Q: What is the target, and where does the binder sit?

A: It is the catalytic subunit of molybdopterin synthase from Alphaproteobacteria, an enzyme of molybdenum cofactor biosynthesis. The site spans helices, strands and loops, mixing aromatic and aliphatic side chains with charged ones.

Q: Here is the target sequence: MISIFDKNFDPEHYLSTFRQQNLGSGAICNFVGMVRRDDGCDDGCDDDLISLKLEHHPRLTQKSIEDIASAAQLRLRLDDILIIHRIGEMAYGEPIVLVAIASKHRRDAFAAADFIMDGLKTRALFWKKEIRRSGDIWIEPRVQDYADAARWK

And here is the starting design, an 89-residue minibinder: SKEEVEALEKGLLPFLDVIMDNMPKGADPLVKMAYIMRQMLQYLSKEKPDAADEVVEIYNEAVENHSDADEAYEEFIDDLEELAERYNQ

The predicted pose of the binder on its target:
């Protein structure tokens, strides 16, 4: 299942269902990305992150995530893939993304979760805005995100 | 960025030039296309919605017409440059 949600969601709810659907798999791996407090403002400045906003294209974004999942299945031996990605405005501590993988062997599950997350950070058609007291700032993937994606030739 | 906004004020072609100068050089073609799409849609969706719609169609056609990422990237860039020229007069 590959879905984009515009409301808060509970990753544990979807993980429970995913495990029940994959009882024959030898390994289940997941990753949950969370909105975290920004530690980049050192001297008690008032420019703390208020919220994170993700925008998407209603057609192309879903396709870009599906293509990432398909590439993972071509590269690795996977039984099932679950991807839920949040859009809209998110507060501190809310889930942004859930990736779950079922496979026979743990190495395929770990590699697939890592591969999919590198793809979601660089190839998925989201654009991210930080909402701060000083104003809104559009943000790009970090240099390390591009380096991590380049690992998967 | 401020550089991209200033370039867009001069036209779509200068805007595209700044985007391409700033994109990650070592990235694969699909990552480059995603970077360009994020920059263009981020600024064009509000300022020039008709151009944004054409950019979306150019991207979709490039990925549908080519299974090879290098070929898709080449068509994408060629078509974006043609679009930018039409909007600059």
């Amino acid at each position: 299942m590959i879905s984009i949600f515009d409301k808060n969601f509970d990753p544990e709810h979807y993980l429970s269902t995913f495990r029940q659907q994959n009882l024959g798999s030898g390994a289940i791996c997941n990753f949950v990305g969370m909105v975290r407090r920004d530690d980049g403002c050192d001297d008690g400045c008032d420019d703390d992150l208020i919220s994170l906003k993700l925008e998407h294209h209603p057609r192309l974004t879903q396709k870009s995530i599906e293509d990432i999942a398909s590439a993972a299945q071509l590269r690795l031996r996977l039984d099932d893939i679950l991807i839920i990605h949040r859009i809209g405005e998110m507060a501190y501590g809310e889930p942004i993304v859930l990736v779950a993988i079922a496979s026979k062997h743990r190495r395929d599950a770990f590699a697939a979760a890592d591969f999919i997350m590198d793809g979601l950070k660089t190839r998925a058609l989201f654009w991210k805005k930080e909402i701060r007291r000083s104003g809104d700032i559009w943000i790009e993937p970090r240099v390390q995100d591009y380096a991590d994606a380049a690992r998967w030739k | 960025s401020k550089e991209e906004v200033e370039a867009l004020e001069k036209g779509l072609l200068p805007f595209l030039d700044v985007i391409m100068d700033n994109m990650p050089k070592g990235a694969d073609p699909l990552v480059k296309m995603a970077y360009i799409m994020r920059q263009m849609l981020q600024y064009l969706s509000k300022e020039k919605p008709d151009a944004a719609d054409e950019v979306v169609e150019i991207y979709n056609e490039a990925v549908e017409n080519h299974s090879d990422a290098d070929e898709a990237y080449e068509e994408f860039i060629d078509d974006l440059e043609e679009l930018a020229e039409r909007y600059n007069q």

How do they meet?

A: Binder helix 3 lies against target residues T122 to W127, along with W138, E140, P141 and Y146. Helix 4 meets the target's H57, R59, L60 and L125. Every structure and binding outcome here is predicted, and none is measured.

Q: Trial 1 makes the binder mutations Q39->K and I77->M. What happens?

A: Predicted binding is improved, and both enter the running best. On helix 3, lysine turns Q39's hydrogen bond with target E140 into a salt bridge and adds packing, while binder R38 loses its own bridge to that glutamate. Position 77, on helix 5, makes no lasting target contact either way. Lysine seems the likelier contributor, but neither mutation is tested alone.

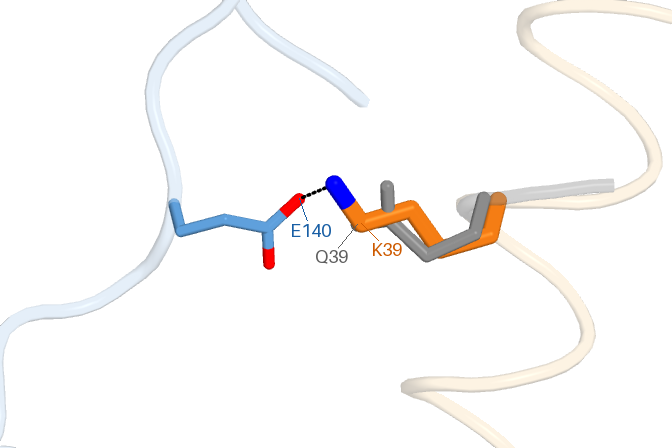
Q39->K beside target E140, with the old side chain gray, the new one orange and the target residue blue. These views use one predicted model apiece and draw its polar contacts as dashes; the description keeps to bonds found in a majority of the models.

Q: What does Y35->L do in trial 2?

A: It is strongly disfavored by the calculation. The helix 3 tyrosine only grazes target E140 and Y146, whereas leucine rests against Y146. These contacts do not explain the loss.

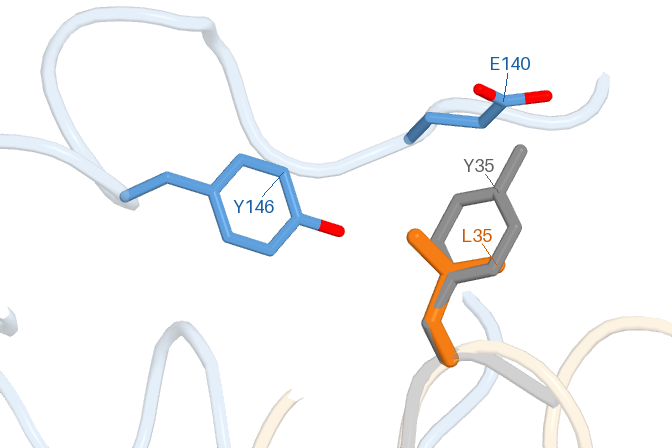
Y35->L with target E140 and Y146.

Q: Trial 3 is Y59->F. How does it fare?

A: Predicted binding is greatly reduced. On helix 4, Y59 lies against target L60 and L125, and with phenylalanine the binder cannot be placed reliably. Only the hydroxyl is removed, which suggests that it matters, although the packing contacts do not show why.

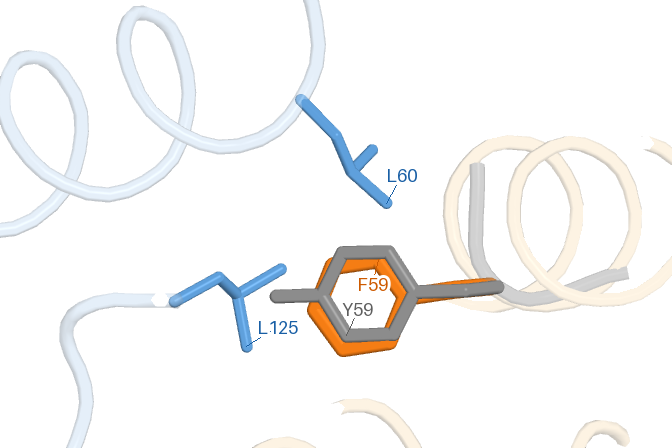
Y59->F laid onto the earlier design's pose, beside target L60 and L125.

Q: And R38->Y, in trial 4?

A: It is predicted to be very harmful. From helix 3, R38 hydrogen-bonds to the target's T122 backbone and Y146, and presses against its F126 and P141. The variant has no dependable pose. A rigid ring probably cannot reproduce arginine's flexible reach and hydrogen-bond donors.

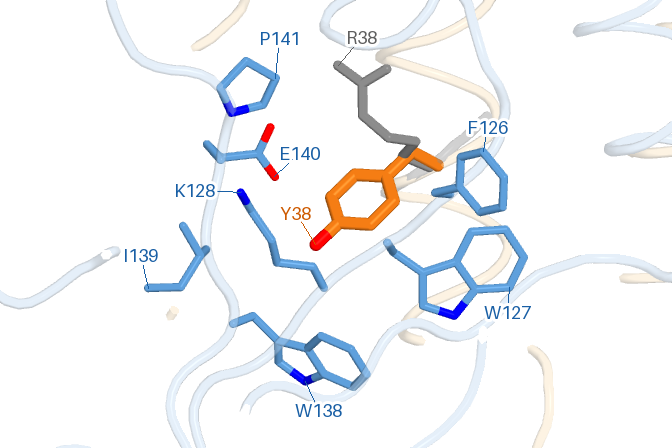
R38->Y laid onto the earlier design's pose, near target F126, W127, E140 and P141.

Q: Trial 5 brings L41->M. What is the result?

A: The mutation is predicted to boost binding and joins the running best. Both side chains reach from helix 3 to target W127, but flexible methionine may fit the indole ring more closely. Elsewhere, binder N60 gains a hydrogen bond to target R59.

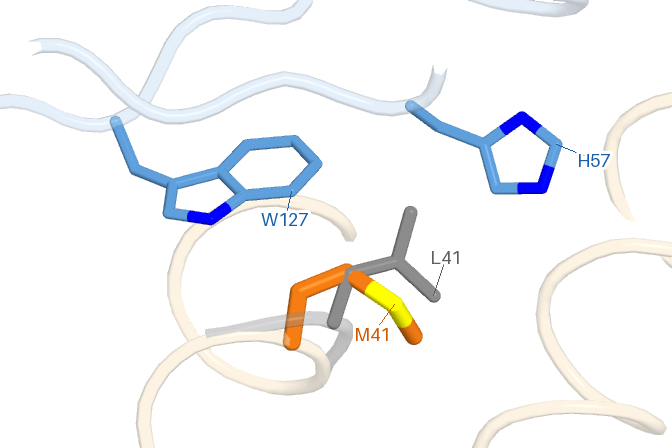
L41->M with target H57 and W127.

Q: What about M41->L with V55->I, in trial 6?

A: Predicted binding is reduced, so M41 and V55 stay. Leucine still touches target W127, and position 55 on helix 4 has no persistent target contact before or after. The result agrees with trial 5's preference for methionine, though isoleucine may contribute too.

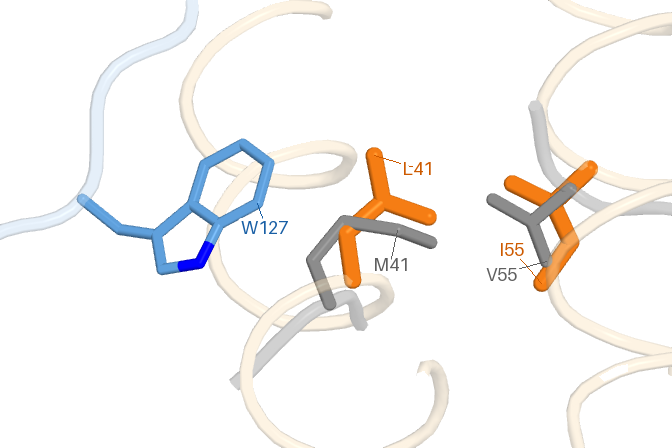
M41->L and V55->I, shown with target W127.

Q: Trial 7 combines R38->Y and N60->W. How does that compare?

A: The calculation strongly disfavors the pair. In the running best, binder R38 has its earlier contacts plus packing with target W127 and a renewed salt bridge to target E140. On helix 4, N60 engages the target's R59 and L60. No convincing complex emerges for the variant. Because R38->Y has that effect alone, little can be learned about the tryptophan.

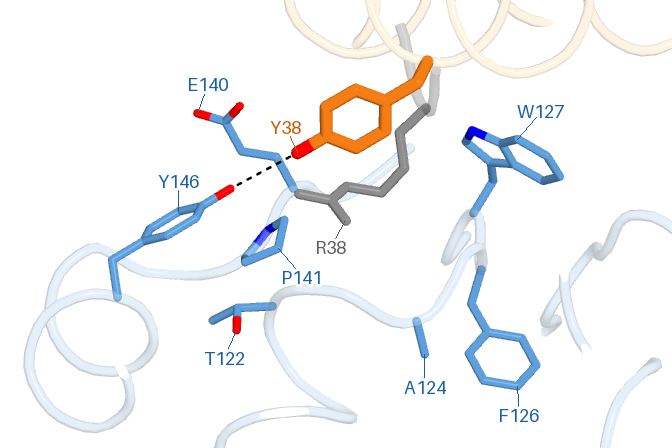
R38->Y among target T122, F126, W127, E140 and Y146.

Q: What comes of Q42->D and D70->F in trial 8?

A: Together they are predicted to diminish binding sharply. Q42, on helix 3, touches target W127 and W138 and hydrogen-bonds to target E140, whereas aspartate keeps only W138. Binder R38 also loses target F126 while gaining a hydrogen bond to the target's A124 backbone. Aspartate may be too short, and its charge unwelcome near E140. Position 70 on helix 5 has no stable target contact in either form, but its share cannot be separated.

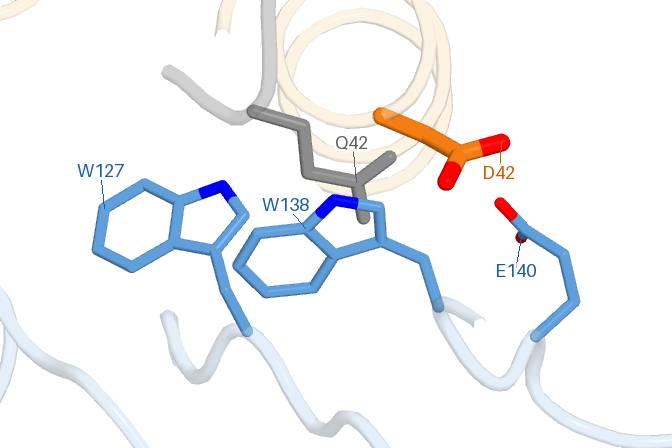
Q42->D with target W127, W138 and E140.

Q: Trial 9 pairs Y35->R with R38->G. What is predicted?

A: The combination is predicted to be very harmful, and the binder's placement becomes uncertain. Glycine removes the side chain that links target T122, E140 and Y146, and may loosen helix 3. An arginine at position 35, where tyrosine only skims the target, apparently cannot stand in for it. Either mutation could be costly.

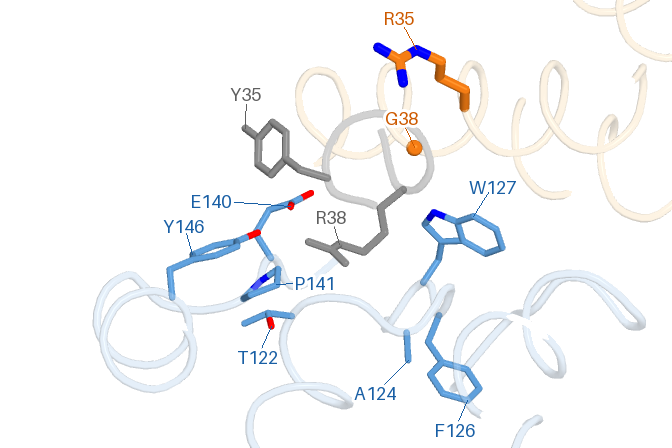
R38->G and Y35->R near target T122, F126, E140 and Y146.

Q: How do D28->E and A34->F fare in trial 10?

A: Predicted binding is much reduced. On helix 3, A34 sits against target R123, and phenylalanine additionally reaches target S64 and L125. Yet binder V56 loses target L60, binder Y59 loses target L125, and binder N60 loses its hydrogen bond to target R59. The ring plausibly wedges helix 4 away. The loop mutation, not tested alone, trades a faint contact with target R123 for one with target K153.

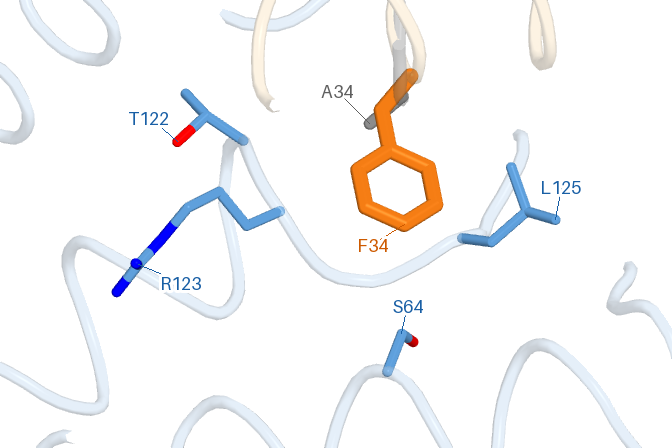
A34->F with target S64, T122, R123 and L125.

Q: Trial 11 has R38->K and N60->E. What follows?

A: Predicted binding is essentially unchanged, and the running best stays as it is. Lysine hydrogen-bonds to the target backbone at T122 and A124 and keeps F126 and W127, but gives up the target's E140, P141 and Y146. Glutamate turns the hydrogen bond with target R59 into a salt bridge while retaining target L60. Both mutations may be harmless, or a gain may offset a loss.

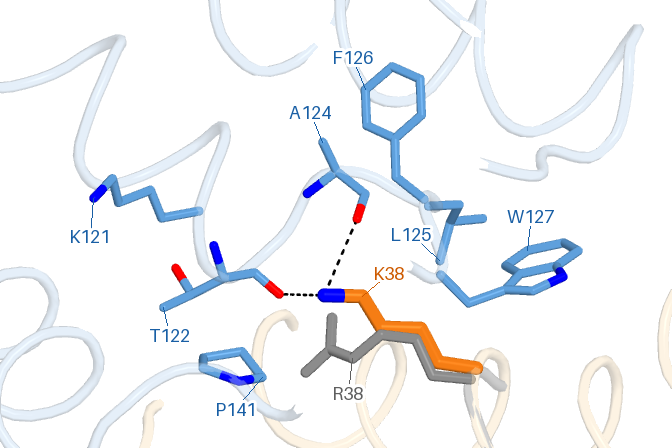
R38->K with target T122, A124, F126 and W127.

Q: And trial 12, V56->Q?

A: It is heavily disfavored by the calculation. The helix 4 valine nestles against target H57 and L60, while glutamine keeps only H57. Binder R38 and Q42 also lose target W127. A longer, polar side chain seems to suit this nonpolar contact poorly, with effects reaching helix 3.

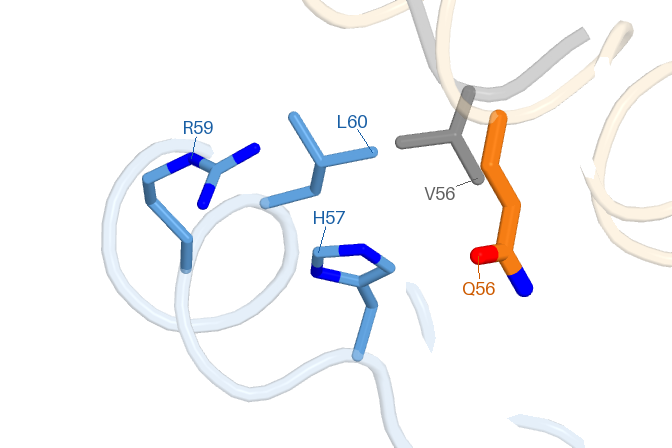
V56->Q beside target H57, R59 and L60.

Q: What does Q42->K do in trial 13?

A: It is predicted to diminish binding greatly. Lysine keeps target W138 and forms packing and a salt bridge with target E140, where glutamine has a hydrogen bond. However, binder positions 42 and 38 both lose target W127. Aspartate at 42 also misses that ring, suggesting that the packing is worth more than another charge pair.

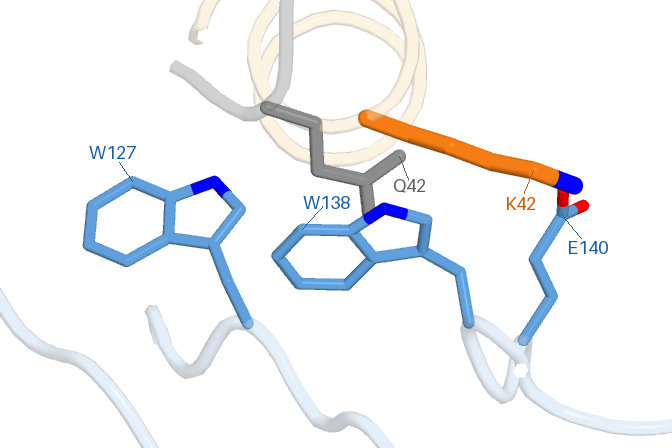
Q42->K with target W127, W138 and E140.

Q: Trial 14 makes K39->R and Y59->T. How does it turn out?

A: Predicted binding is severely reduced, with no trustworthy pose. Arginine could in principle preserve K39's salt bridge to target E140, whereas threonine is probably too short to span target L60 and L125 as tyrosine does. Trial 3 casts suspicion on binder position 59, but this pair does not isolate it.

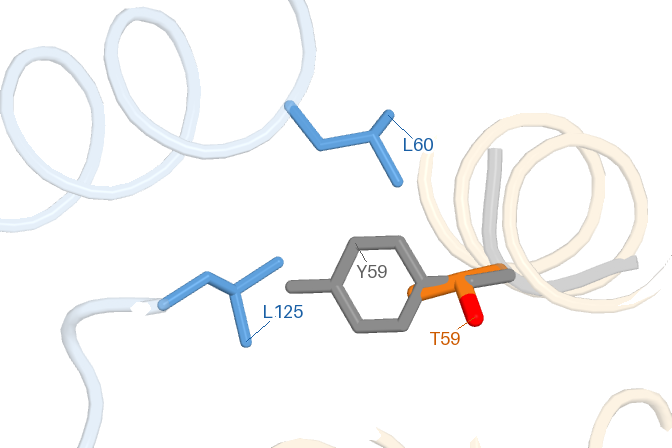
Y59->T laid onto the earlier design's pose, beside target L60 and L125.

Q: What about D28->L and R38->E, in trial 15?

A: They are strongly disfavored by the calculation, which settles on no reliable arrangement. Binder D28 only brushes target R123, while binder R38 is extensively engaged. Glutamate cannot donate arginine's hydrogen bonds and would bring negative charge near target E140. That is the likelier cause, though the loop mutation may add to it.

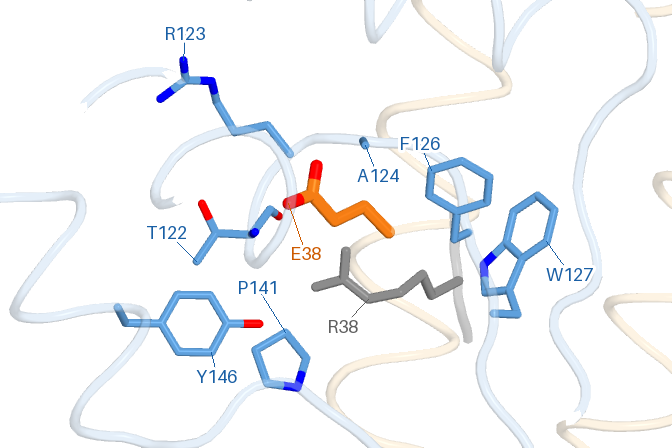
R38->E among target T122, R123, F126, W127 and Y146.

Q: Trial 16 combines A27->L with N60->E. What happens?

A: The pair is predicted to be helpful, and both are carried into the running best. In the binder loop, A27 has no regular target contact, but leucine reaches target Y146. Glutamate replaces N60's hydrogen bond to target R59 with a salt bridge and packing, and keeps target L60. Covering the aromatic ring and pairing the charges could each help, but neither mutation is tested alone.

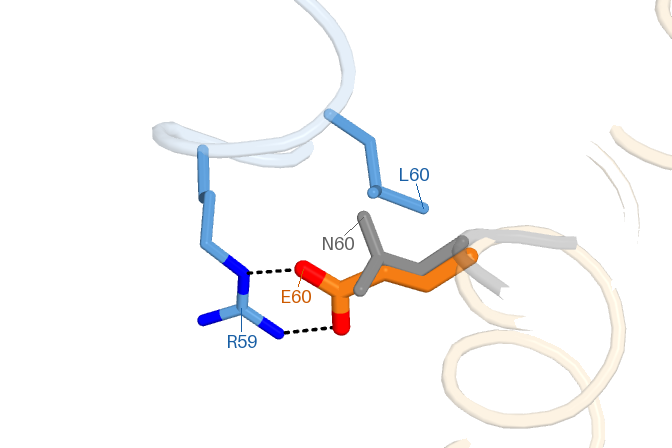
N60->E with target R59 and L60.

Q: How do D28->T and Y59->I fare in trial 17?

A: They are predicted to be very harmful. Isoleucine keeps target L60 but misses target L125, threonine drops the loop's faint contact with target R123, and binder V31 loses target T122. Isoleucine's shorter reach is a plausible cause, although the two effects are not separated.

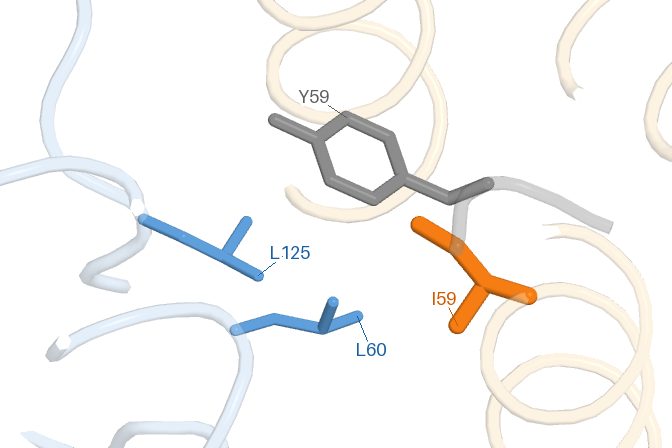
Y59->I beside target L60 and L125.

Q: Which design ranks highest overall?

A: The one from trial 16, whose predicted binding is greatly improved over the start and whose interface is modelled with confidence. It carries A27->L, Q39->K, L41->M, N60->E and I77->M.

Its sequence is: SKEEVEALEKGLLPFLDVIMDNMPKGLDPLVKMAYIMRKMMQYLSKEKPDAADEVVEIYEEAVENHSDADEAYEEFMDDLEELAERYNQ

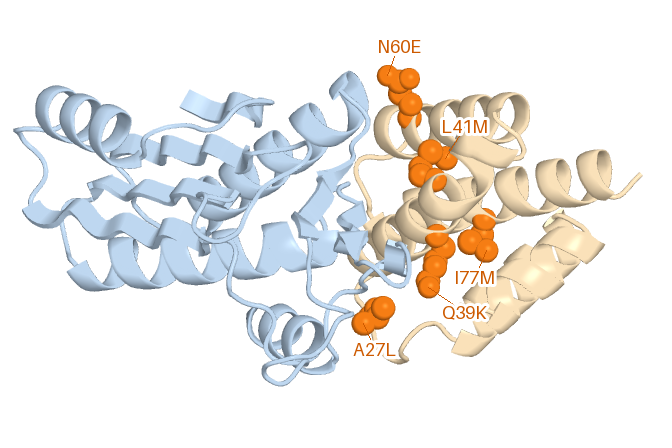
The whole final complex, with the target pale blue, the binder pale orange and side chains that differ from the start as orange spheres.

Q: What does this target want from a binder?

A: On helix 3, the predictions favor a long, positive hydrogen-bond donor at 38 to reach the target's T122 backbone. Arginine serves, and lysine is tolerated alongside binder E60. They also favor methionine at 41 against target W127, and glutamine at 42 spanning target W127, W138 and E140. Lysine at 39, facing E140, belongs to a favored pair.

On helix 4, they favor compact, nonpolar valine at 56 against target H57 and L60, and tyrosine at 59 across target L60 and L125. Glutamate at 60, facing target R59, is favored together with a loop leucine at 27, which joins binder P24 and V31 around target Y146.

The predictions argue against leucine for binder Y35, glutamine at 56, lysine at 42, tyrosine at 38 and even phenylalanine at 59. Less directly, paired mutations warn against bulk at 34, aspartate at 42, glycine or glutamate at 38, and shorter side chains at 59. Added contacts tend to be favored when the existing packing on both helices survives.